# Mutating an antibody Fv against CsgE

A site that mixes helix, strand and loop, with charged groups beside nonpolar ones, poses a chemical problem: a binder must cover the greasy surface while replacing the hydrogen bonds that polar groups give up on leaving water. Here that site belongs to the curli production assembly/transport component CsgE from Hymenobacter. Each effect reported rests on a model's assessment of a predicted interface, so structures and outcomes alike are computed rather than measured.

Target: MPPAKLEEALRLMLRADSASQHAGAESAGLVLDQALSKPGHDFYDLFYNSFEAPPGSNDFTVLVGERPGRGNSSLVVLTVNDQELIETPLPTRLDQMEELVAQAVEIAQGFLVEAQNVSRQLESGRRTPLEVY

Starting Fv: VH: EVQLQESGPSLVKPSQTLSLTCSVTGDSVTSNGWSWIRKFPGNKLEYMGYINSAGDALYHPSLKSRISITRDTSKNQYYLQLNSVTTEDTATYYCASLYLDVWGAGTTVTVSS VL: DIVLTQSPATLSVTPGDSVSLSCRASQSIDSWLHWYQQKSHESPRLLIKYASTLMSGIPSRFSGSGSGTDFTLSINSVETEDFGMYFCQQSYSMPLTFGGGTKLEIK

Folding the sequences together gives this model.
Amino acid sequence: MPPAKLEEALRLMLRADSASQHAGAESAGLVLDQALSKPGHDFYDLFYNSFEAPPGSNDFTVLVGERPGRGNSSLVVLTVNDQELIETPLPTRLDQMEELVAQAVEIAQGFLVEAQNVSRQLESGRRTPLEVY
Amino acid sequence: EVQLQESGPSLVKPSQTLSLTCSVTGDSVTSNGWSWIRKFPGNKLEYMGYINSAGDALYHPSLKSRISITRDTSKNQYYLQLNSVTTEDTATYYCASLYLDVWGAGTTVTVSS
Amino acid sequence: DIVLTQSPATLSVTPGDSVSLSCRASQSIDSWLHWYQQKSHESPRLLIKYASTLMSGIPSRFSGSGSGTDFTLSINSVETEDFGMYFCQQSYSMPLTFGGGTKLEIK
């Protein structure tokens, strides 16, 4: 990942701790670029600029990776907290890329909301009868 | 400062499996992605693949049927395994950081009867 | 696959000469081209990323130029430590590919 992008991710992580006190403050999560080719990095840039973590999401890692597709094509792989959520061909046209990124943002946000809901259920129904973590 | 060091056999017989280790110091193997590259006699370089921070390994399509890249987080190492080698796999093998800005010293592997 | 063709294969010069090494891509790769140096018995060393961005610690006598299909690595006033192999590499699309190299040797 380019050094400027890593620095930006680290800055957002540090800021989220102090801002999470109220109003769906920015998260302490990390969004990493580990793509190899130009289209993969373009996906990351668009995703990073569009993605806003749900309020209260504090301990997440979003990873943008790349796989070889059929022939010489590439696949983008989106992983959130070690769960692969997306594996799909990287588009060649900007409008298709923007559409894919919008879908990816929604999928990542939905995953983080669902993870947050499960955590709350475990805390409230918790520790009495089952050792499910 | 990140340092990478390859280790493994210098001679492997045809049809066997080539196994190499890259030891990472100065960084955690889980905080970055890591690559394998090889250089054939005649100075031809080939990017072989990488393993990312999530442990997902990605390979050059021409090697996909024979290659495996894995890691061991407790040893801070990652590995190359190349199955069914032939004399055409004789090369110097390098481990490197994801974007190829840090390289190991390289280890030369000869595939010969 | 994107083929990178480096020329000349060998370039013989005297220290102090200025030289240019060529890398030509089989299709446009915008500026997604990188240059490496490999001296005898050493590993490759990244010199220039994205066609023209000099890596930290690389002497300013090295520079890169070009975009699209034609790229040049320039060395102003070659020094004795500059002799060795030079490779270009593209990251525009998978699979990542390298050029065949140019050997810079003493005349």

Numbering is sequential along each chain. Binder residues carry VH or VL, and all others belong to the target. At the start, both chains gather around the target's Q34 to S37 loop. VL also meets helical K38 and H41, while CDR-H2 lies against the strands.

1. Computed for VL S93→D: much weaker binding than the starting design, which remains the current lead. This CDR-L3 serine only grazes target S37, and with aspartate the complex cannot be placed reliably. Shielding a carboxylate from water may be costly, but so light a contact does not explain the size of the loss.

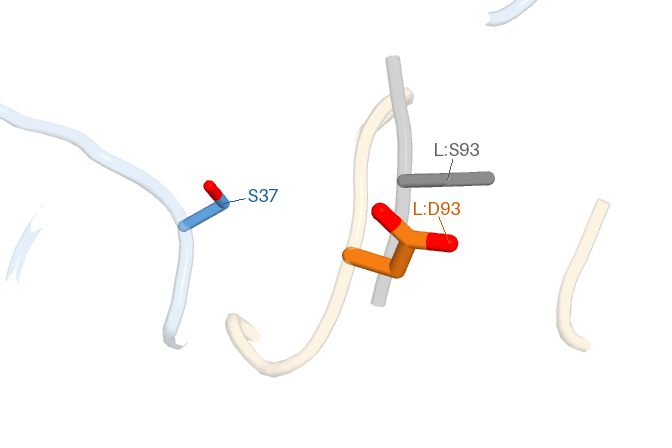
VL S93→D beside target S37, with the old side chain gray, the new one orange and the target blue. Here and below, any dashes link polar atoms that lie close in one sampled model; the text counts only contacts that most of the models share.

2. VH Y99→N + VL W32→Y is predicted to leave the Fv a far weaker binder. In the current lead, VH Y99 of CDR-H3 hydrogen-bonds to the backbone of target D33 and A35 and rests on H41, while VL W32 of CDR-L1 covers K38 and H41. The candidate has no dependable pose. Both side chains shrink, which may uncover H41, though their effects cannot be separated.

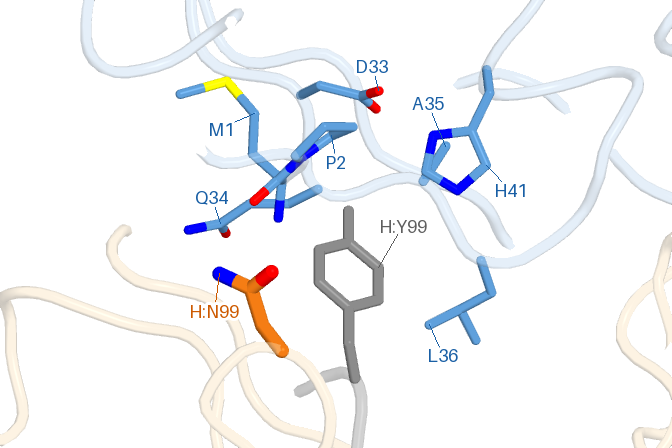
VH Y99→N with target residues including D33, A35, L36 and H41.

3. Scoring VH L98→F suggests much poorer binding. This CDR-H3 leucine fits against target Q34 and L36, and the model finds no convincing arrangement for its replacement. Phenylalanine is also nonpolar, so the likely trouble is a larger, rigid ring crowding the loop.

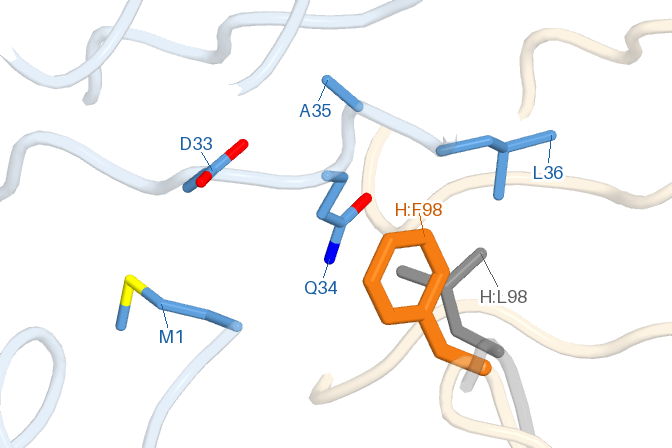
VH L98→F near target D33, Q34, A35 and L36.

4. Computed for VH L98→M: weaker binding, though the drop is smaller than with phenylalanine. The pose is again uncertain, so we cannot tell whether the packing on target Q34 and L36 survives. Flexible methionine may be easier to accommodate than a ring, yet still lack the branched shape that suits this spot.

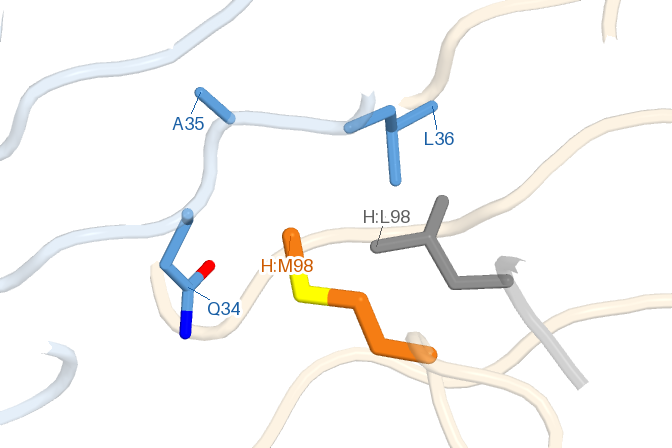
VH L98→M near target Q34, A35 and L36.

5. VH A54→V + VL D30→E makes the Fv a stronger predicted binder, and both mutations enter the current lead. In CDR-L1, VL E30 lies against target K38, which the shorter aspartate only brushed. In CDR-H2, VH V54 skims L63, T79 and D82 much as alanine did, while VH N52 loses its packing on L63. Glutamate's longer reach toward the lysine is a plausible benefit, but neither mutation is tested alone.

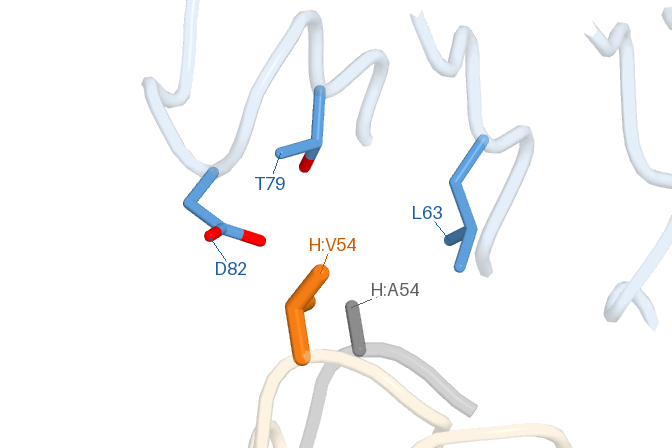
VH A54→V with target L63, T79 and D82.

6. Scoring VL S91→N suggests better binding, and the mutation is carried forward. This CDR-L3 position keeps its backbone-to-backbone hydrogen bond with target K38 and adds a bond to the backbone of L36. The longer amide apparently reaches a polar group that serine cannot, which seems to outweigh the loss of VH Y47 packing on L36.

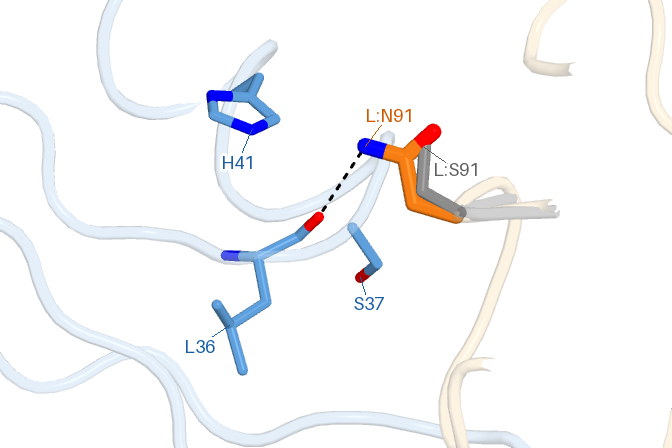
VL S91→N with target L36, S37 and H41.

7. Computed for VH N52→T + VH D56→Q: tighter binding, so this CDR-H2 pair joins the current lead. VH T52 packs against target L63, where asparagine made only faint contact. VH D56 had a salt bridge to R67 but sat near the like charge of E84; neutral glutamine instead hydrogen-bonds to T79 and E84. The pose shifts, returning VH Y47 to L36 and bringing VH L58 onto G65 and V77. Relieving repulsion may be worth more than the salt bridge, although the credit belongs to the pair.

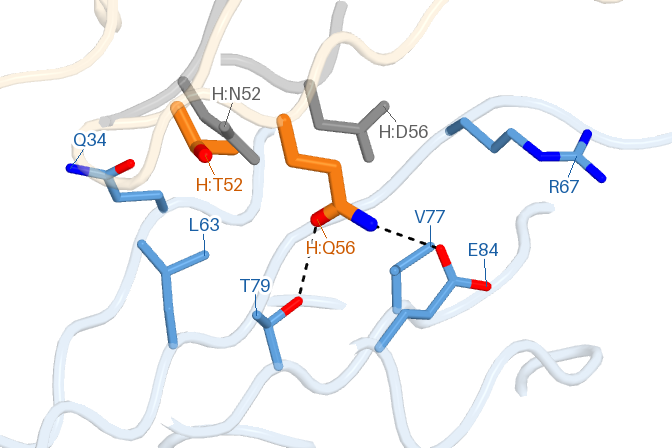
VH N52→T + VH D56→Q with target residues including L63, R67, T79 and E84.

8. VH G33→L + VH S53→R leaves a much weaker binder in the model, with no trustworthy pose. VH G33 in CDR-H1 sits at the edge of target Q34, and VH S53 in CDR-H2 hydrogen-bonds to that residue through both backbone and side chain. Either bulky replacement could crowd Q34 and break those bonds.

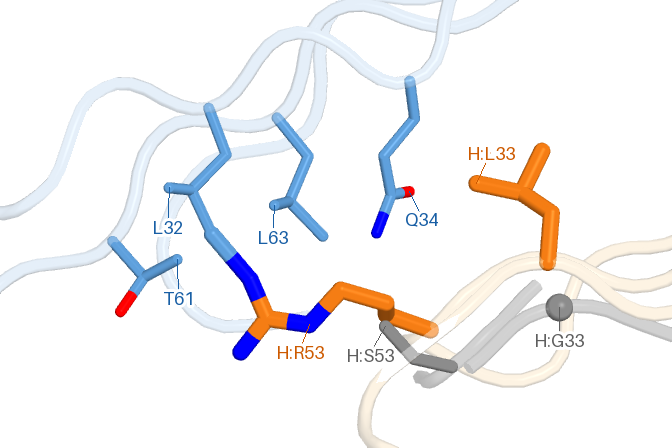
VH G33→L + VH S53→R with target L32, Q34, T61 and L63.

9. Scoring VH Q56→E + VL P95→S suggests far poorer binding. VH Q56's hydrogen bonds to target T79 and E84 vanish, as does the CDR-L3 proline's light touch on P68 and G71, and neither new residue holds a consistent contact. The pose moves, and VH Y47, VH T52 and VH L58 lose packing on L36, L63 and G65 respectively. Returning an acid near E84 probably revives the repulsion, though removing proline could also loosen CDR-L3.

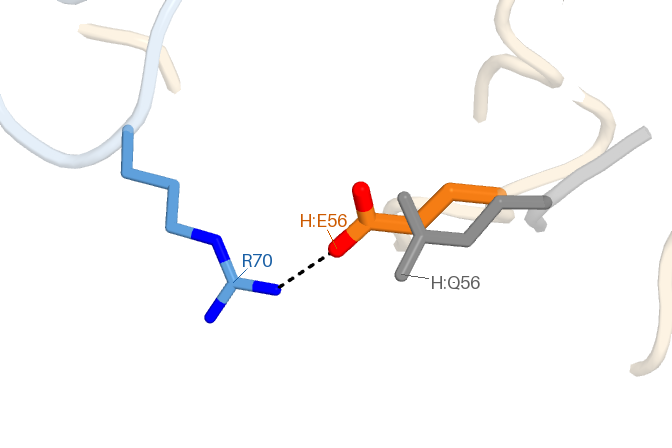
VH Q56→E with target R70.

10. Computed for VH S53→D + VH Y99→F: much weaker binding, without a reliable structure. Aspartate puts a charge where serine bonded to target Q34. Phenylalanine keeps the ring that lay on L36 and H41 but lacks the hydroxyl, presumably the link to the backbone of D33 and A35. Either mutation could account for the loss.

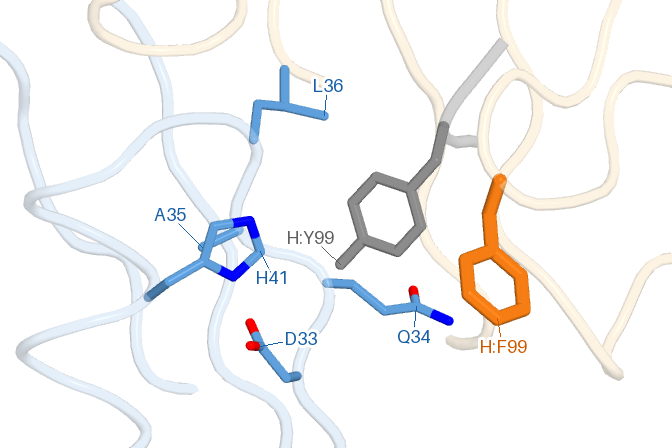
VH Y99→F with target D33, Q34, A35, L36 and H41.

11. VH Y50→S is expected to leave the Fv a weaker binder. This CDR-H2 tyrosine hydrogen-bonds to the backbone of target Q34 and E66 while leaning on L36. Serine scarcely reaches L36, and packing by VH Y47 and VH L58 also disappears. A hydroxyl seems useful here only when a side chain of the proper length delivers it.

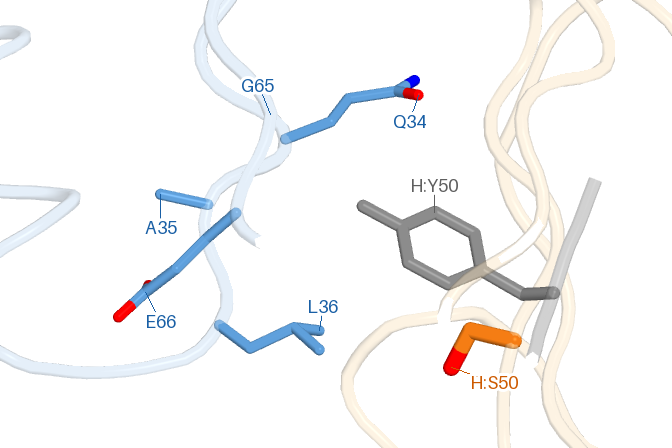
VH Y50→S with target Q34, A35, L36, G65 and E66.

12. Scoring VH A57→V suggests poorer binding. The CDR-H2 alanine has no persistent target contact, and valine gains only a glancing one with R67, while VH H60 comes off P68. A branched side chain might disturb the local backbone, but the contacts offer no clear explanation.

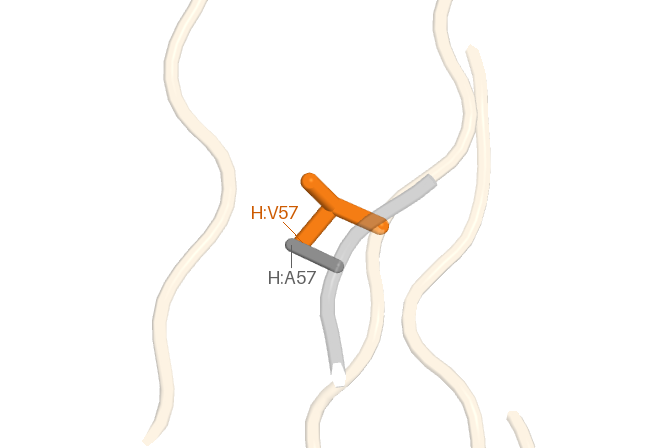
VH A57→V, with no target residue near enough to be drawn.

13. Computed for VH L98→H + VL S93→H: much weaker binding. VH H98 still packs against target Q34 and L36 and adds a hydrogen bond to the A35 backbone. VL H93 brushes P39 as well as serine's neighbours, S37 and N72. However, VH S53 loses a hydrogen bond to Q34, and VH Y99 loses both its bond to A35 and its packing on H41. VH H98 may be competing with that tyrosine, though the light-chain mutation cannot be excluded as a cause.

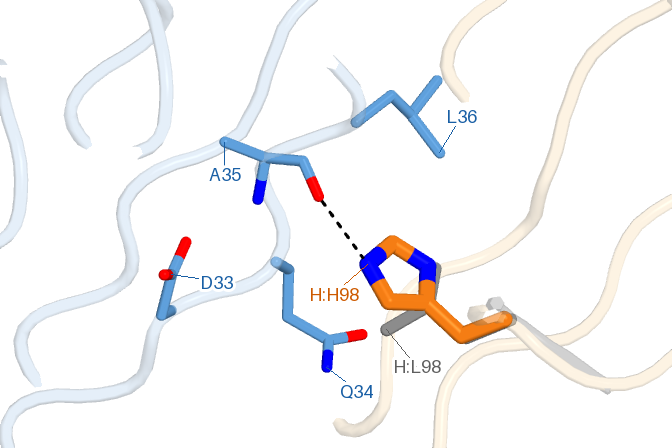
VH L98→H with target D33, Q34, A35 and L36.

14. VL S93→Y leaves an about equally good predicted binder, and the current lead keeps serine. Tyrosine settles against target P39 and N72, where serine only grazed S37 and N72, but VH H60 loses its packing on P68. The changes may offset each other. Since a large ring is tolerated, size alone is unlikely to explain the earlier aspartate result.

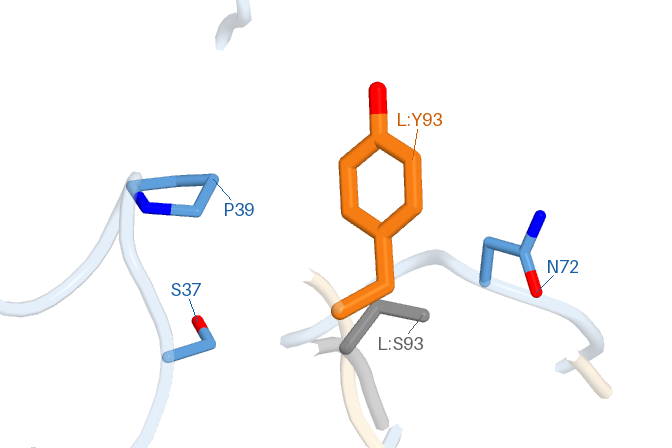
VL S93→Y with target S37, P39 and N72.

15. Scoring VH N32→W + VH T52→Q suggests much poorer binding. In the current lead, VH N32 of CDR-H1 lightly meets target Q34, and VH T52 rests on L63. Both replacements are larger and may overfill this region, but without a credible pose the cause stays uncertain.

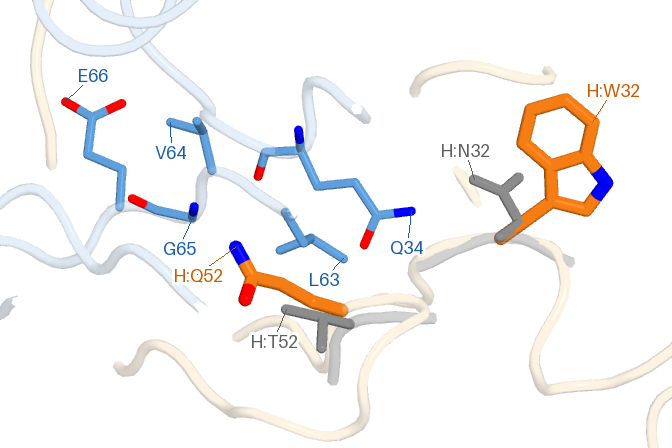
VH N32→W + VH T52→Q with target Q34, L63, V64, G65 and E66.

16. Computed for VH Y50→W: far weaker binding. Tryptophan keeps the packing on target L36 but loses tyrosine's hydrogen bonds to the Q34 and E66 backbone. VH L58 also leaves G65 and V77, and VH H60 leaves P68. Together with the serine result, this implies that the position needs both tyrosine's ring and its well-placed hydroxyl.

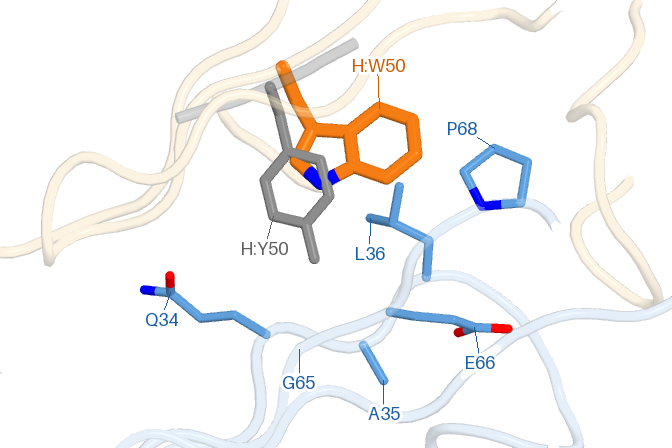
VH Y50→W with target residues including Q34, L36, E66 and P68.

17. VH L58→S leaves the Fv a stronger binder by prediction and enters the current lead. The CDR-H2 leucine lay on target G65 and V77; serine instead hydrogen-bonds to the E66 backbone and sits against R67. VH A57 gains a backbone hydrogen bond to R67, and VH V54 and VH Q56 close onto T79, while VH H60 and VL M94 lose packing on P68 and S37 respectively. The smaller, polar side chain probably lets CDR-H2 seat more closely on the strands.

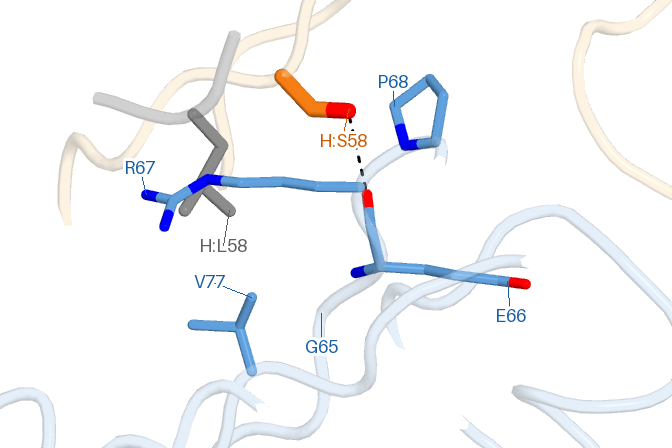
VH L58→S with target G65, E66, R67, P68 and V77.

The best design overall is candidate 17, which carries VH N52→T + VH A54→V + VH D56→Q + VH L58→S + VL D30→E + VL S91→N. It is predicted to bind far better than the starting Fv, and its interface is modelled with confidence.

Final Fv: VH: EVQLQESGPSLVKPSQTLSLTCSVTGDSVTSNGWSWIRKFPGNKLEYMGYITSVGQASYHPSLKSRISITRDTSKNQYYLQLNSVTTEDTATYYCASLYLDVWGAGTTVTVSS VL: DIVLTQSPATLSVTPGDSVSLSCRASQSIESWLHWYQQKSHESPRLLIKYASTLMSGIPSRFSGSGSGTDFTLSINSVETEDFGMYFCQQNYSMPLTFGGGTKLEIK

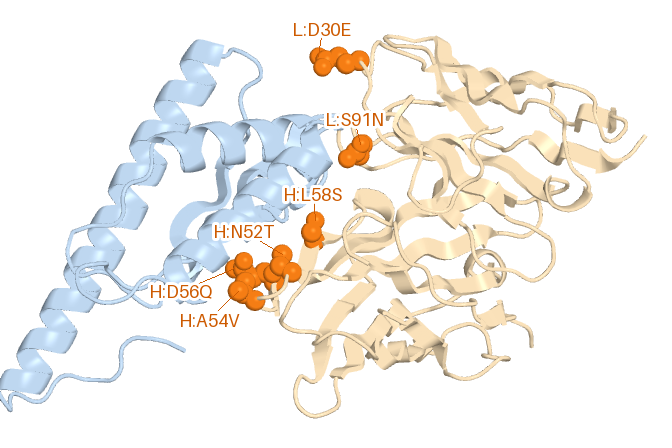
The whole final complex, with the target pale blue, the binder pale orange and side chains that differ from the start as orange spheres.

The predictions favor a binder that surrounds target L36 with nonpolar surface and hydrogen-bonds to the nearby backbone. Tyrosines at VH 50 and VH 99 do both jobs, supported by leucine at VH 98 and by VH Y47 and VL L96. Asparagine at VL 91 adds a bond to that backbone, small VH S53 holds Q34, and VL E30, VL W32 and VL Y92 enclose K38. Along the strands, the favored CDR-H2 has compact threonine and valine at VH 52 and VH 54, a neutral amide at VH 56 facing T79 and E84, and serine at VH 58 beside E66. Of those four, only the serine is tested alone.

The predictions disfavor serine or tryptophan at VH 50, phenylalanine or methionine at VH 98, valine at VH 57 and aspartate at VL 93. Paired mutations also warn, less specifically, against replacing VH Y99, adding bulk around target Q34 and placing an acid near target E84.